# Reading mutations in a minibinder against a GNAT acetyltransferase

The target is a GNAT family acetyltransferase from Cetobacterium.

Target sequence: MIVVRETTTDDIENIYNHLNLNYVKKYCKNDEEEQKKNHERWYKFLISSPNYAMFTVEDLKGTFLGNVKFQLDEDFEGAEISLYLAECIRGRGYSTTIVNASIDELRFKYQNLKYVVAYILEENDRSILCFEKAQFKFKGQIEHGGIDYFLYMKVFE

Starting binder: MDDFLTDEEIMELIKELFGKFPPGDSDPIPLELLSLVDFDDDEEFIEEARKVQKALMKIKKKIRKRVLRQ

The predicted pose of the binder on its target:
Amino acid sequence: MIVVRETTTDDIENIYNHLNLNYVKKYCKNDEEEQKKNHERWYKFLISSPNYAMFTVEDLKGTFLGNVKFQLDEDFEGAEISLYLAECIRGRGYSTTIVNASIDELRFKYQNLKYVVAYILEENDRSILCFEKAQFKFKGQIEHGGIDYFLYMKVFE
Amino acid sequence: MDDFLTDEEIMELIKELFGKFPPGDSDPIPLELLSLVDFDDDEEFIEEARKVQKALMKIKKKIRKRVLRQ
Repeated sequence: MIVVRETTTDDIENIYNHLNLNYVKKYCKNDEEEQKKNHERWYKFLISSPNYAMFTVEDLKGTFLGNVKFQLDEDFEGAEISLYLAECIRGRGYSTTIVNASIDELRFKYQNLKYVVAYILEENDRSILCFEKAQFKFKGQIEHGGIDYFLYMKVFE
Repeated sequence: MDDFLTDEEIMELIKELFGKFPPGDSDPIPLELLSLVDFDDDEEFIEEARKVQKALMKIKKKIRKRVLRQ
């Protein structure tokens, strides 16, 4: 059983460790302590920003399983979802439930929200299936940084 | 002379960095830009972070509109 709840500052270290994947270490220079400080300050800003919403995914024991992030537009009508799940829960059918639960939480907080978009790697069949099951529809594609992505969109009402 | 980036400098740097990361995962960009300045207090950081966030939101919206137009 999984729980989706609003992210708090107590989650920042878990988020850092979870995002301590290849791209974060490759991007950040060699000073890991400075990297952690910058990450903490940026995420504290995001938690307090009205144009950003973060949700923490955990099990019933409180084990951190990932997070869901939404970047809202200035008009609060559209949002872009990013999903970061621990390997142990990927491919087990939880992702669609997490997407739906996170969007329900987002819509409660932002009642004027009209749509959510996701960019999905063209080759990422599992993510494509996940968002299709969450009732997102394919809307187009873009080459970005030499890599092809699909744009999926869920429109409300 | 100010240690902070201008809005124009922020936009140009974001454009340069944006293609290096997945379009839906742009948090490395603010982390890179904000590391260029040594902030003495949280209010300075928040003000600069807000500028970076706003610039990034504009770029993302522009890309989305391009894709949706087909």

None of these binders was made or assayed, so every structure and binding effect is a prediction.

## 1. Ile29→Val + Phe45→Thr + Gln70→Ala

This mutant is a much poorer predicted binder than the starting design, and it finds no reliable pose. Of these residues, only binder Phe45, in helix 3, had steady contacts, resting against target Arg41 and Trp42. Losing that ring is a plausible cause, though the mutations are not separated.

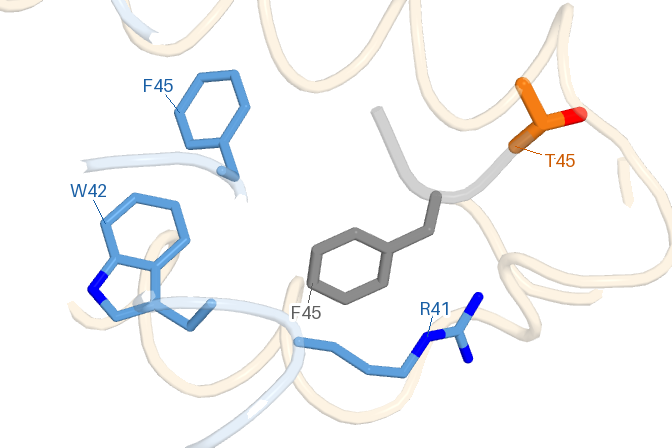
Phe45→Thr laid onto the earlier pose, with the old side chain gray, the new one orange and target Arg41, Trp42 and Phe45 blue. In every panel, a dashed line is a polar contact in that particular model; the description keeps to bonds found in a majority of the models.

## 2. Pro22→Gly

The modelled interaction gets weaker. Proline, in the loop after helix 1, lay against target Tyr149, which glycine only grazes. Nearby backbone hydrogen bonds to target His144 and Ser82 disappear, suggesting that proline's rigidity helps shape the loop.

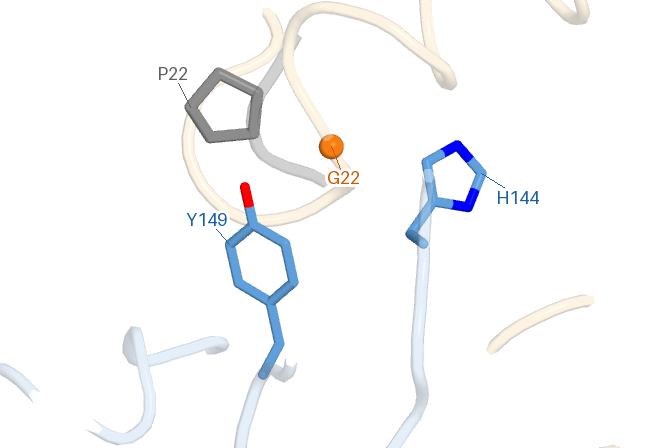
Pro22→Gly beside target His144 and Tyr149.

## 3. Arg50→Lys

Predicted binding weakens sharply. Lysine keeps this helix 3 position's charge and its contact with target Phe45, so the local contacts do not explain the size of the drop. Elsewhere, binder Leu34 leaves target Trp42, Ala49 leaves target Phe45, and Gln53 loses its hydrogen bond to target Ser49.

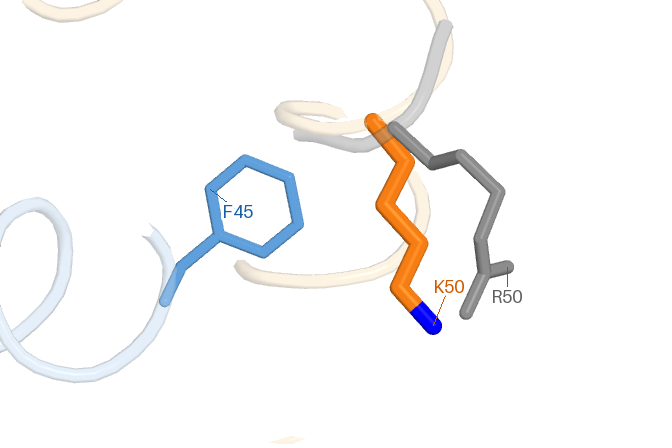
Arg50→Lys beside target Phe45.

## 4. Glu32→Val

The modelled interaction gets stronger, and this mutant becomes the best design so far. The helix 2 glutamate hardly reached target Tyr27, whereas valine packs against it. A nonpolar side chain probably suits that ring better than a charged one. Binder Phe21 also gains contact with target Tyr23 and Val24, although Pro22 slips off target Tyr149.

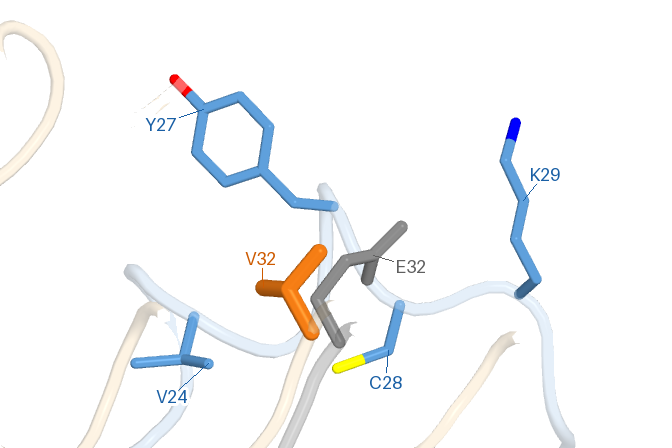
Glu32→Val among target Val24, Tyr27, Cys28 and Lys29.

## 5. Gln53→Ile

The result is a far poorer predicted binder than the Val32 design. In helix 3, glutamine touched target Phe45 and hydrogen-bonded to target Ser49. Isoleucine contacts target Trp42, Phe45 and Tyr52 but cannot form that bond, so the added packing may not repay the loss of a polar partner.

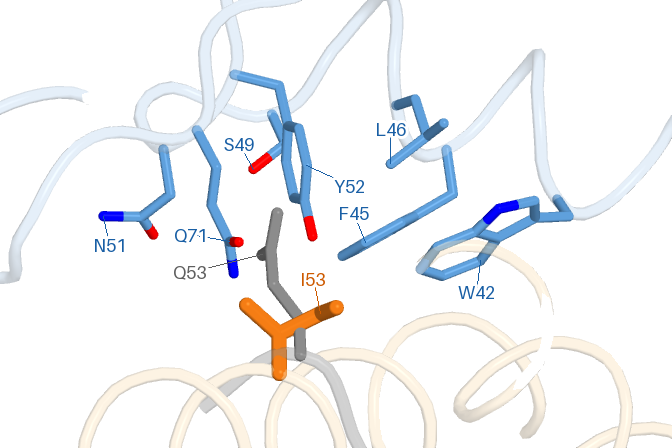
Gln53→Ile near target Trp42, Phe45, Ser49 and Tyr52.

## 6. Gly24→Ser + Ser35→Lys + Gln53→Glu

The modelled interaction gets much weaker, and the pose shifts. In helix 2, Ser35 touched target Cys28 and hydrogen-bonded to the backbone of target Lys29; lysine holds no steady contact. Glu53 bonds to target Tyr52 and Gln71 instead of Ser49, while loop position 24 remains marginal. Binder Phe18 also leaves target His144. No single mutation can be blamed from this mutant alone.

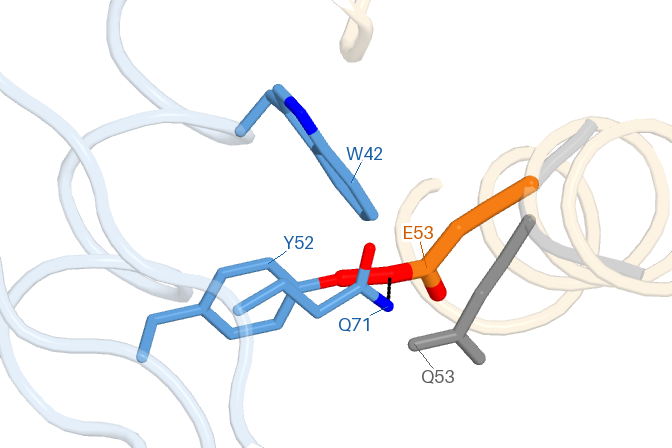
Gln53→Glu near target Trp42, Tyr52 and Gln71, with the old binder laid onto the new pose.

## 7. Arg64→His

This is a poorer predicted binder. From helix 3, arginine formed a salt bridge with target Asp73, hydrogen-bonded to target Tyr115 and lay against target Val117. Histidine exchanges these for a bond and packing with target Tyr119. It is shorter and mostly uncharged, which probably makes it a poor partner for the aspartate.

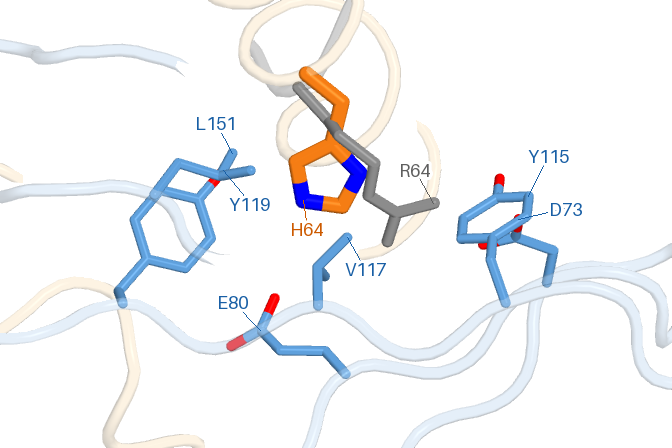
Arg64→His near target Asp73, Tyr115, Val117 and Tyr119.

## 8. Asp25→Phe + Leu34→Glu + Ala49→Val

Predicted binding falls steeply, with no dependable pose. Loop residue Asp25 had hydrogen-bonded to target Tyr23, while Leu34 in helix 2 and Ala49 in helix 3 both met target Trp42. The lost bond, a charge beside the tryptophan or crowding by valine could each contribute.

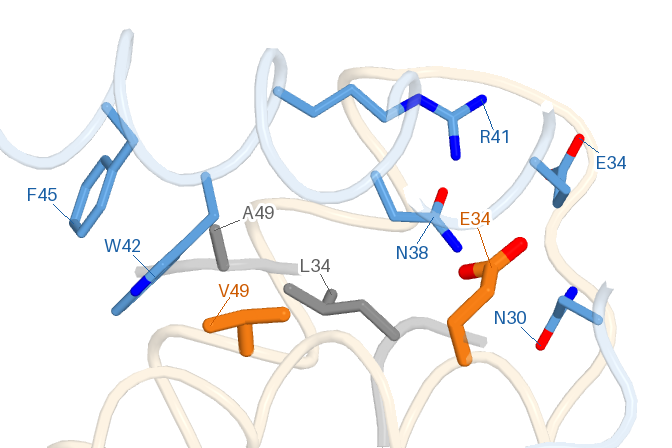
Leu34→Glu and Ala49→Val near target Asn38, Arg41, Trp42 and Phe45.

## 9. Pro28→Ala + Leu34→Phe + Gln53→Glu

This mutant is a better predicted binder and becomes the best design so far, carrying these mutations forward with Val32. In helix 2, Ala28 keeps proline's contact with target Val24 but releases Tyr23. Phe34 retains the contact with target Trp42 and the backbone bond to target Asn38, and now also packs against Asn38. Glu53 preserves the bond to target Ser49 and adds contact with Tyr52.

The credit cannot be divided. Glu53 also appeared in mutant 6, so its value may depend on the accompanying mutations.

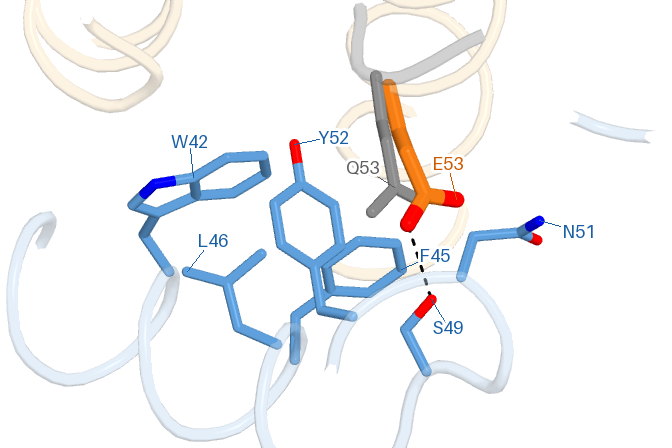
Gln53→Glu near target Phe45, Ser49 and Tyr52.

## 10. Gly19→Glu

The modelled interaction is essentially unchanged, and Gly19 stays. Glycine, in helix 1, only brushed target His144 and Gly145. Glutamate rests on the histidine and hydrogen-bonds to the Gly145 backbone, showing that new contacts need not improve a prediction.

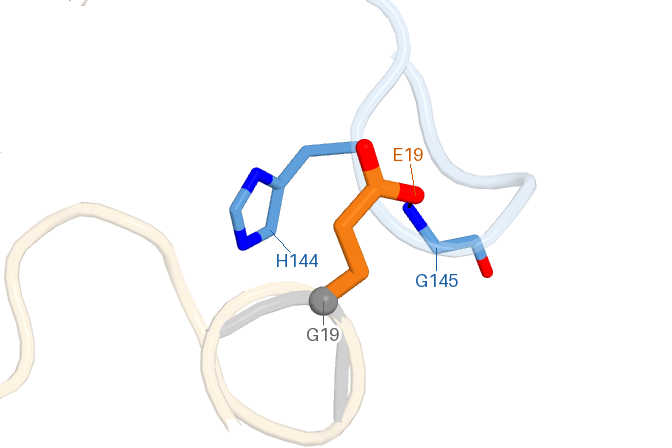
Gly19→Glu beside target His144 and Gly145.

## 11. Pro22→Gly

On the current best design, this mutation again weakens the modelled interaction. Packing with target Tyr149 fades, binder Phe21 loses its backbone bond to target His144, and Phe18 stops packing there. The repeat supports the inference that proline organizes the loop.

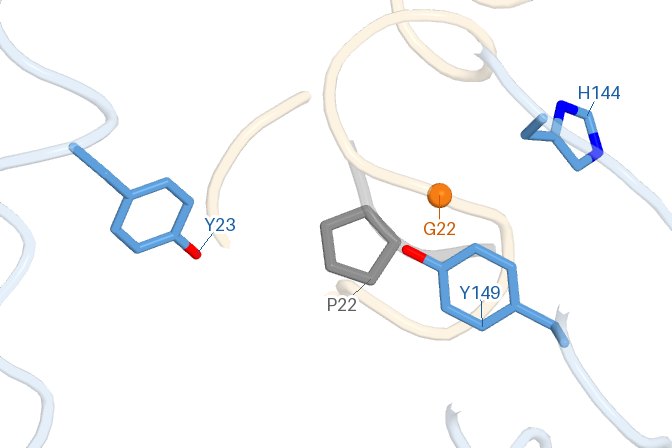
Pro22→Gly near target Tyr23, His144 and Tyr149.

## 12. Pro30→Arg + Met57→Leu + Leu68→Tyr

A much poorer predicted binder results. Arg30, in helix 2, keeps proline's contact with target Trp42 and bonds to Tyr52, but brings positive charge close to target Lys69. In helix 3, Met57 spanned target Asn51, Gln71, Asp73 and Glu74, whereas leucine reaches only Gln71. Tyr68 keeps target Met153 but loses Lys139 and Leu151. Repulsion and reduced packing may both matter.

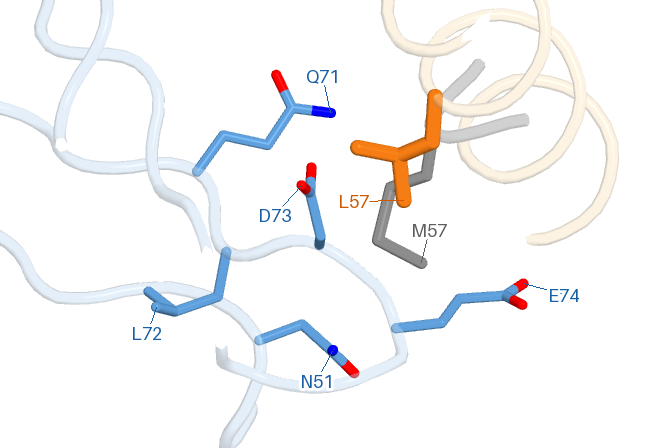
Met57→Leu near target Asn51, Gln71, Asp73 and Glu74.

## 13. Pro23→Leu + Asp27→Glu + Pro30→Trp

The modelled interaction weakens greatly. Leu23 keeps the loop's contacts with target Tyr119, His144 and Tyr149. In helix 2, Glu27 still pairs with target Lys69 and Tyr43 but loses the hydrogen bond to Trp42, while Trp30 extends from target Trp42 to Phe45 and Leu46. These contacts hardly explain the decline, though replacing both prolines may loosen the backbone.

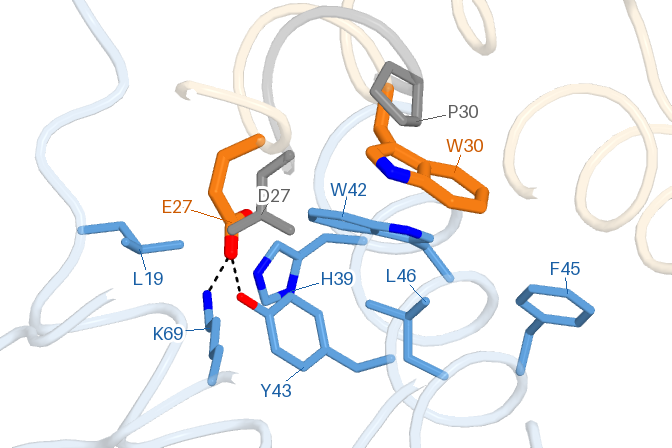
Asp27→Glu and Pro30→Trp near target Trp42, Tyr43, Phe45, Leu46 and Lys69.

## 14. Gly19→Glu + Pro22→Gly + Val67→Ile

Predicted binding holds about level, so the design from mutant 9 stays. Gly22 again loses its grip on target Tyr149, but Glu19 hydrogen-bonds to target His144 and the Gly145 backbone. In helix 3, Ile67 keeps valine's contacts with target Gly140, Ile142 and Leu151 and adds Tyr119. Since Gly22 alone was unfavorable, one or both companions may compensate.

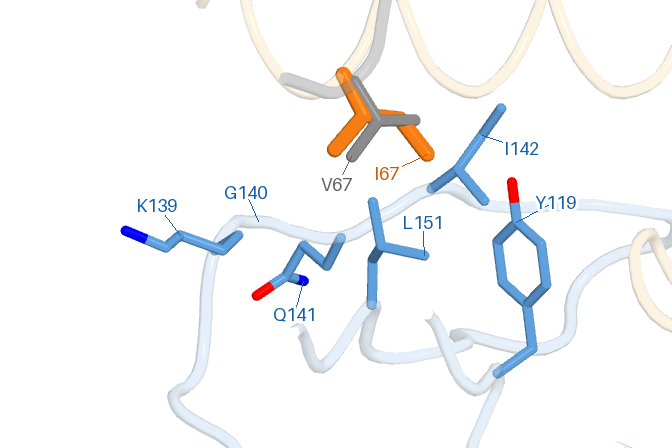
Val67→Ile among target Tyr119, Gly140, Ile142 and Leu151.

## 15. Asp27→Leu + Ile46→Val + Leu56→Val

The mutant is a poorer predicted binder. Leu27 still touches target Tyr43 but forfeits aspartate's salt bridge to target Lys69 and its hydrogen bonds to Trp42 and Tyr43. In helix 3, position 46 still meets target Phe45 and position 56 still just skims target Gln71. The lost carboxylate is the likeliest cause, though it is not tested alone.

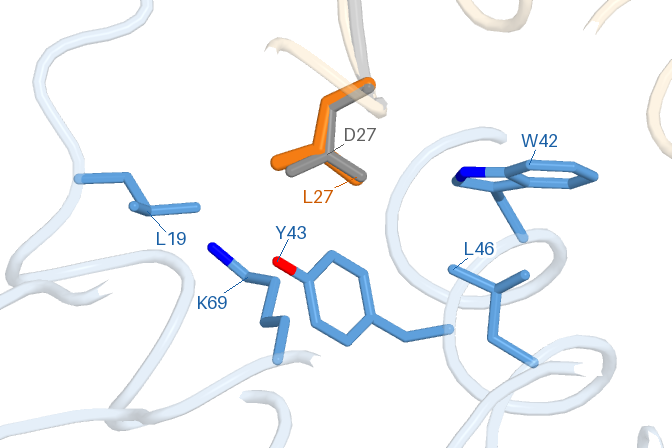
Asp27→Leu near target Trp42, Tyr43 and Lys69.

## 16. Phe34→Trp + Leu36→Ser + Val67→Gln

Here the modelled interaction gets weaker. Trp34 stays on target Trp42 but loses both packing and the backbone bond with Asn38. Ser36, also in helix 2, scarcely reaches target Lys29, where leucine rested. Gln67 bonds to target Tyr119 but leaves Gly140 and Leu151. Each gives up some packing, so the cost may be shared.

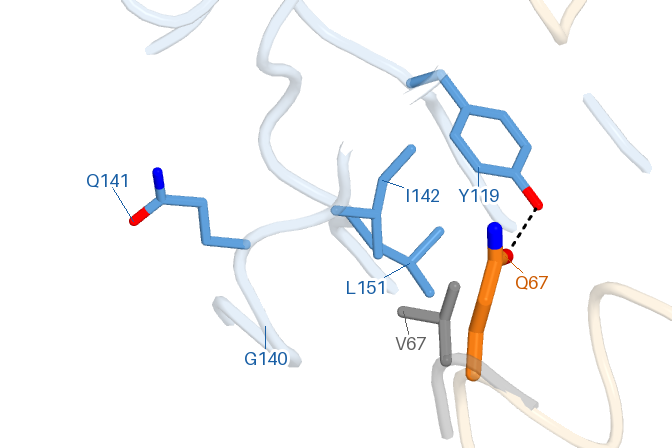
Val67→Gln among target Tyr119, Gly140, Ile142 and Leu151.

## 17. Ser35→Lys

This single mutation makes a far poorer predicted binder. Serine nestled against target Cys28, Lys29 and Asn30 and bonded to the Lys29 backbone. Lysine gains a salt bridge with target Glu34 but loses that bond, and neighboring binder residues Phe34 and Leu36 lose contacts too. The site probably needs a small side chain, which would also fit mutant 6.

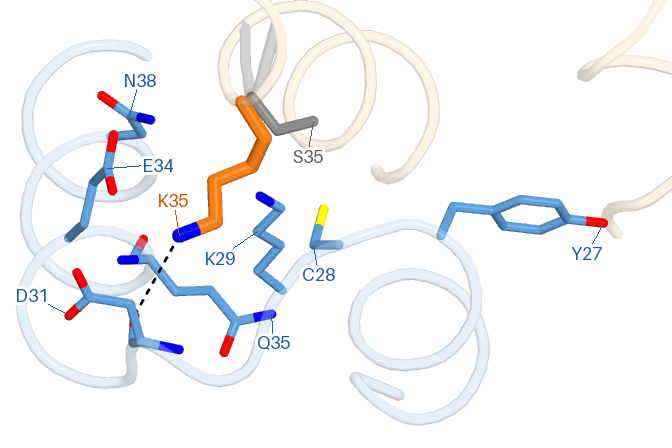
Ser35→Lys near target Cys28, Lys29 and Glu34.

## What the predictions favor

The best design overall is mutant 9, a better predicted binder than the start, with a confidently modelled interface. It carries Pro28→Ala + Glu32→Val + Leu34→Phe + Gln53→Glu.

Final binder: MDDFLTDEEIMELIKELFGKFPPGDSDAIPLVLFSLVDFDDDEEFIEEARKVEKALMKIKKKIRKRVLRQ

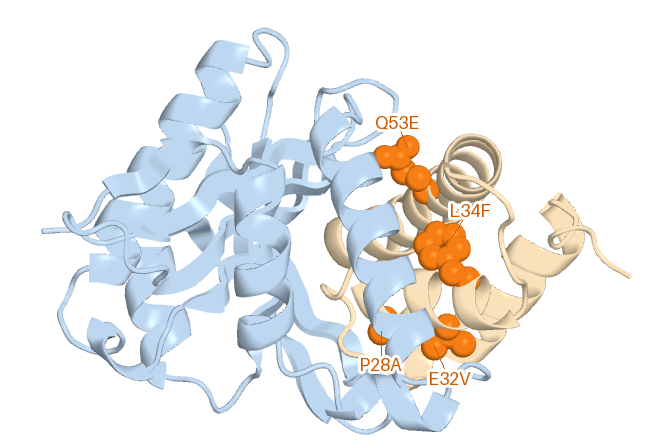
The final complex, with the target pale blue, the binder pale orange and side chains that differ from the start as orange spheres.

The predictions favor nonpolar cover for the target's aromatic residues. Binder Pro30, Leu31, Phe34, Phe45 and Ala49 surround target Trp42, Val32 meets target Tyr27, and Pro22 and Pro23 lie against target Tyr149. Hydrophobic residues at binder positions 67 and 68 cover target Leu151.

They also favor particular polar partners: a carboxylate at binder position 27 for target Lys69, serine at 35 for the target Lys29 backbone, a hydrogen-bonding side chain at 53 for target Ser49, and arginine at 64 for target Asp73.

Single mutations argue against lysine at 35 or 50, isoleucine at 53, histidine at 64 and uncompensated glycine at 22. Combined mutations suggest, less firmly, avoiding charge at 34, bulk at 30 and loss of the ring at 45. A new contact is seldom predicted to help when it displaces an established one.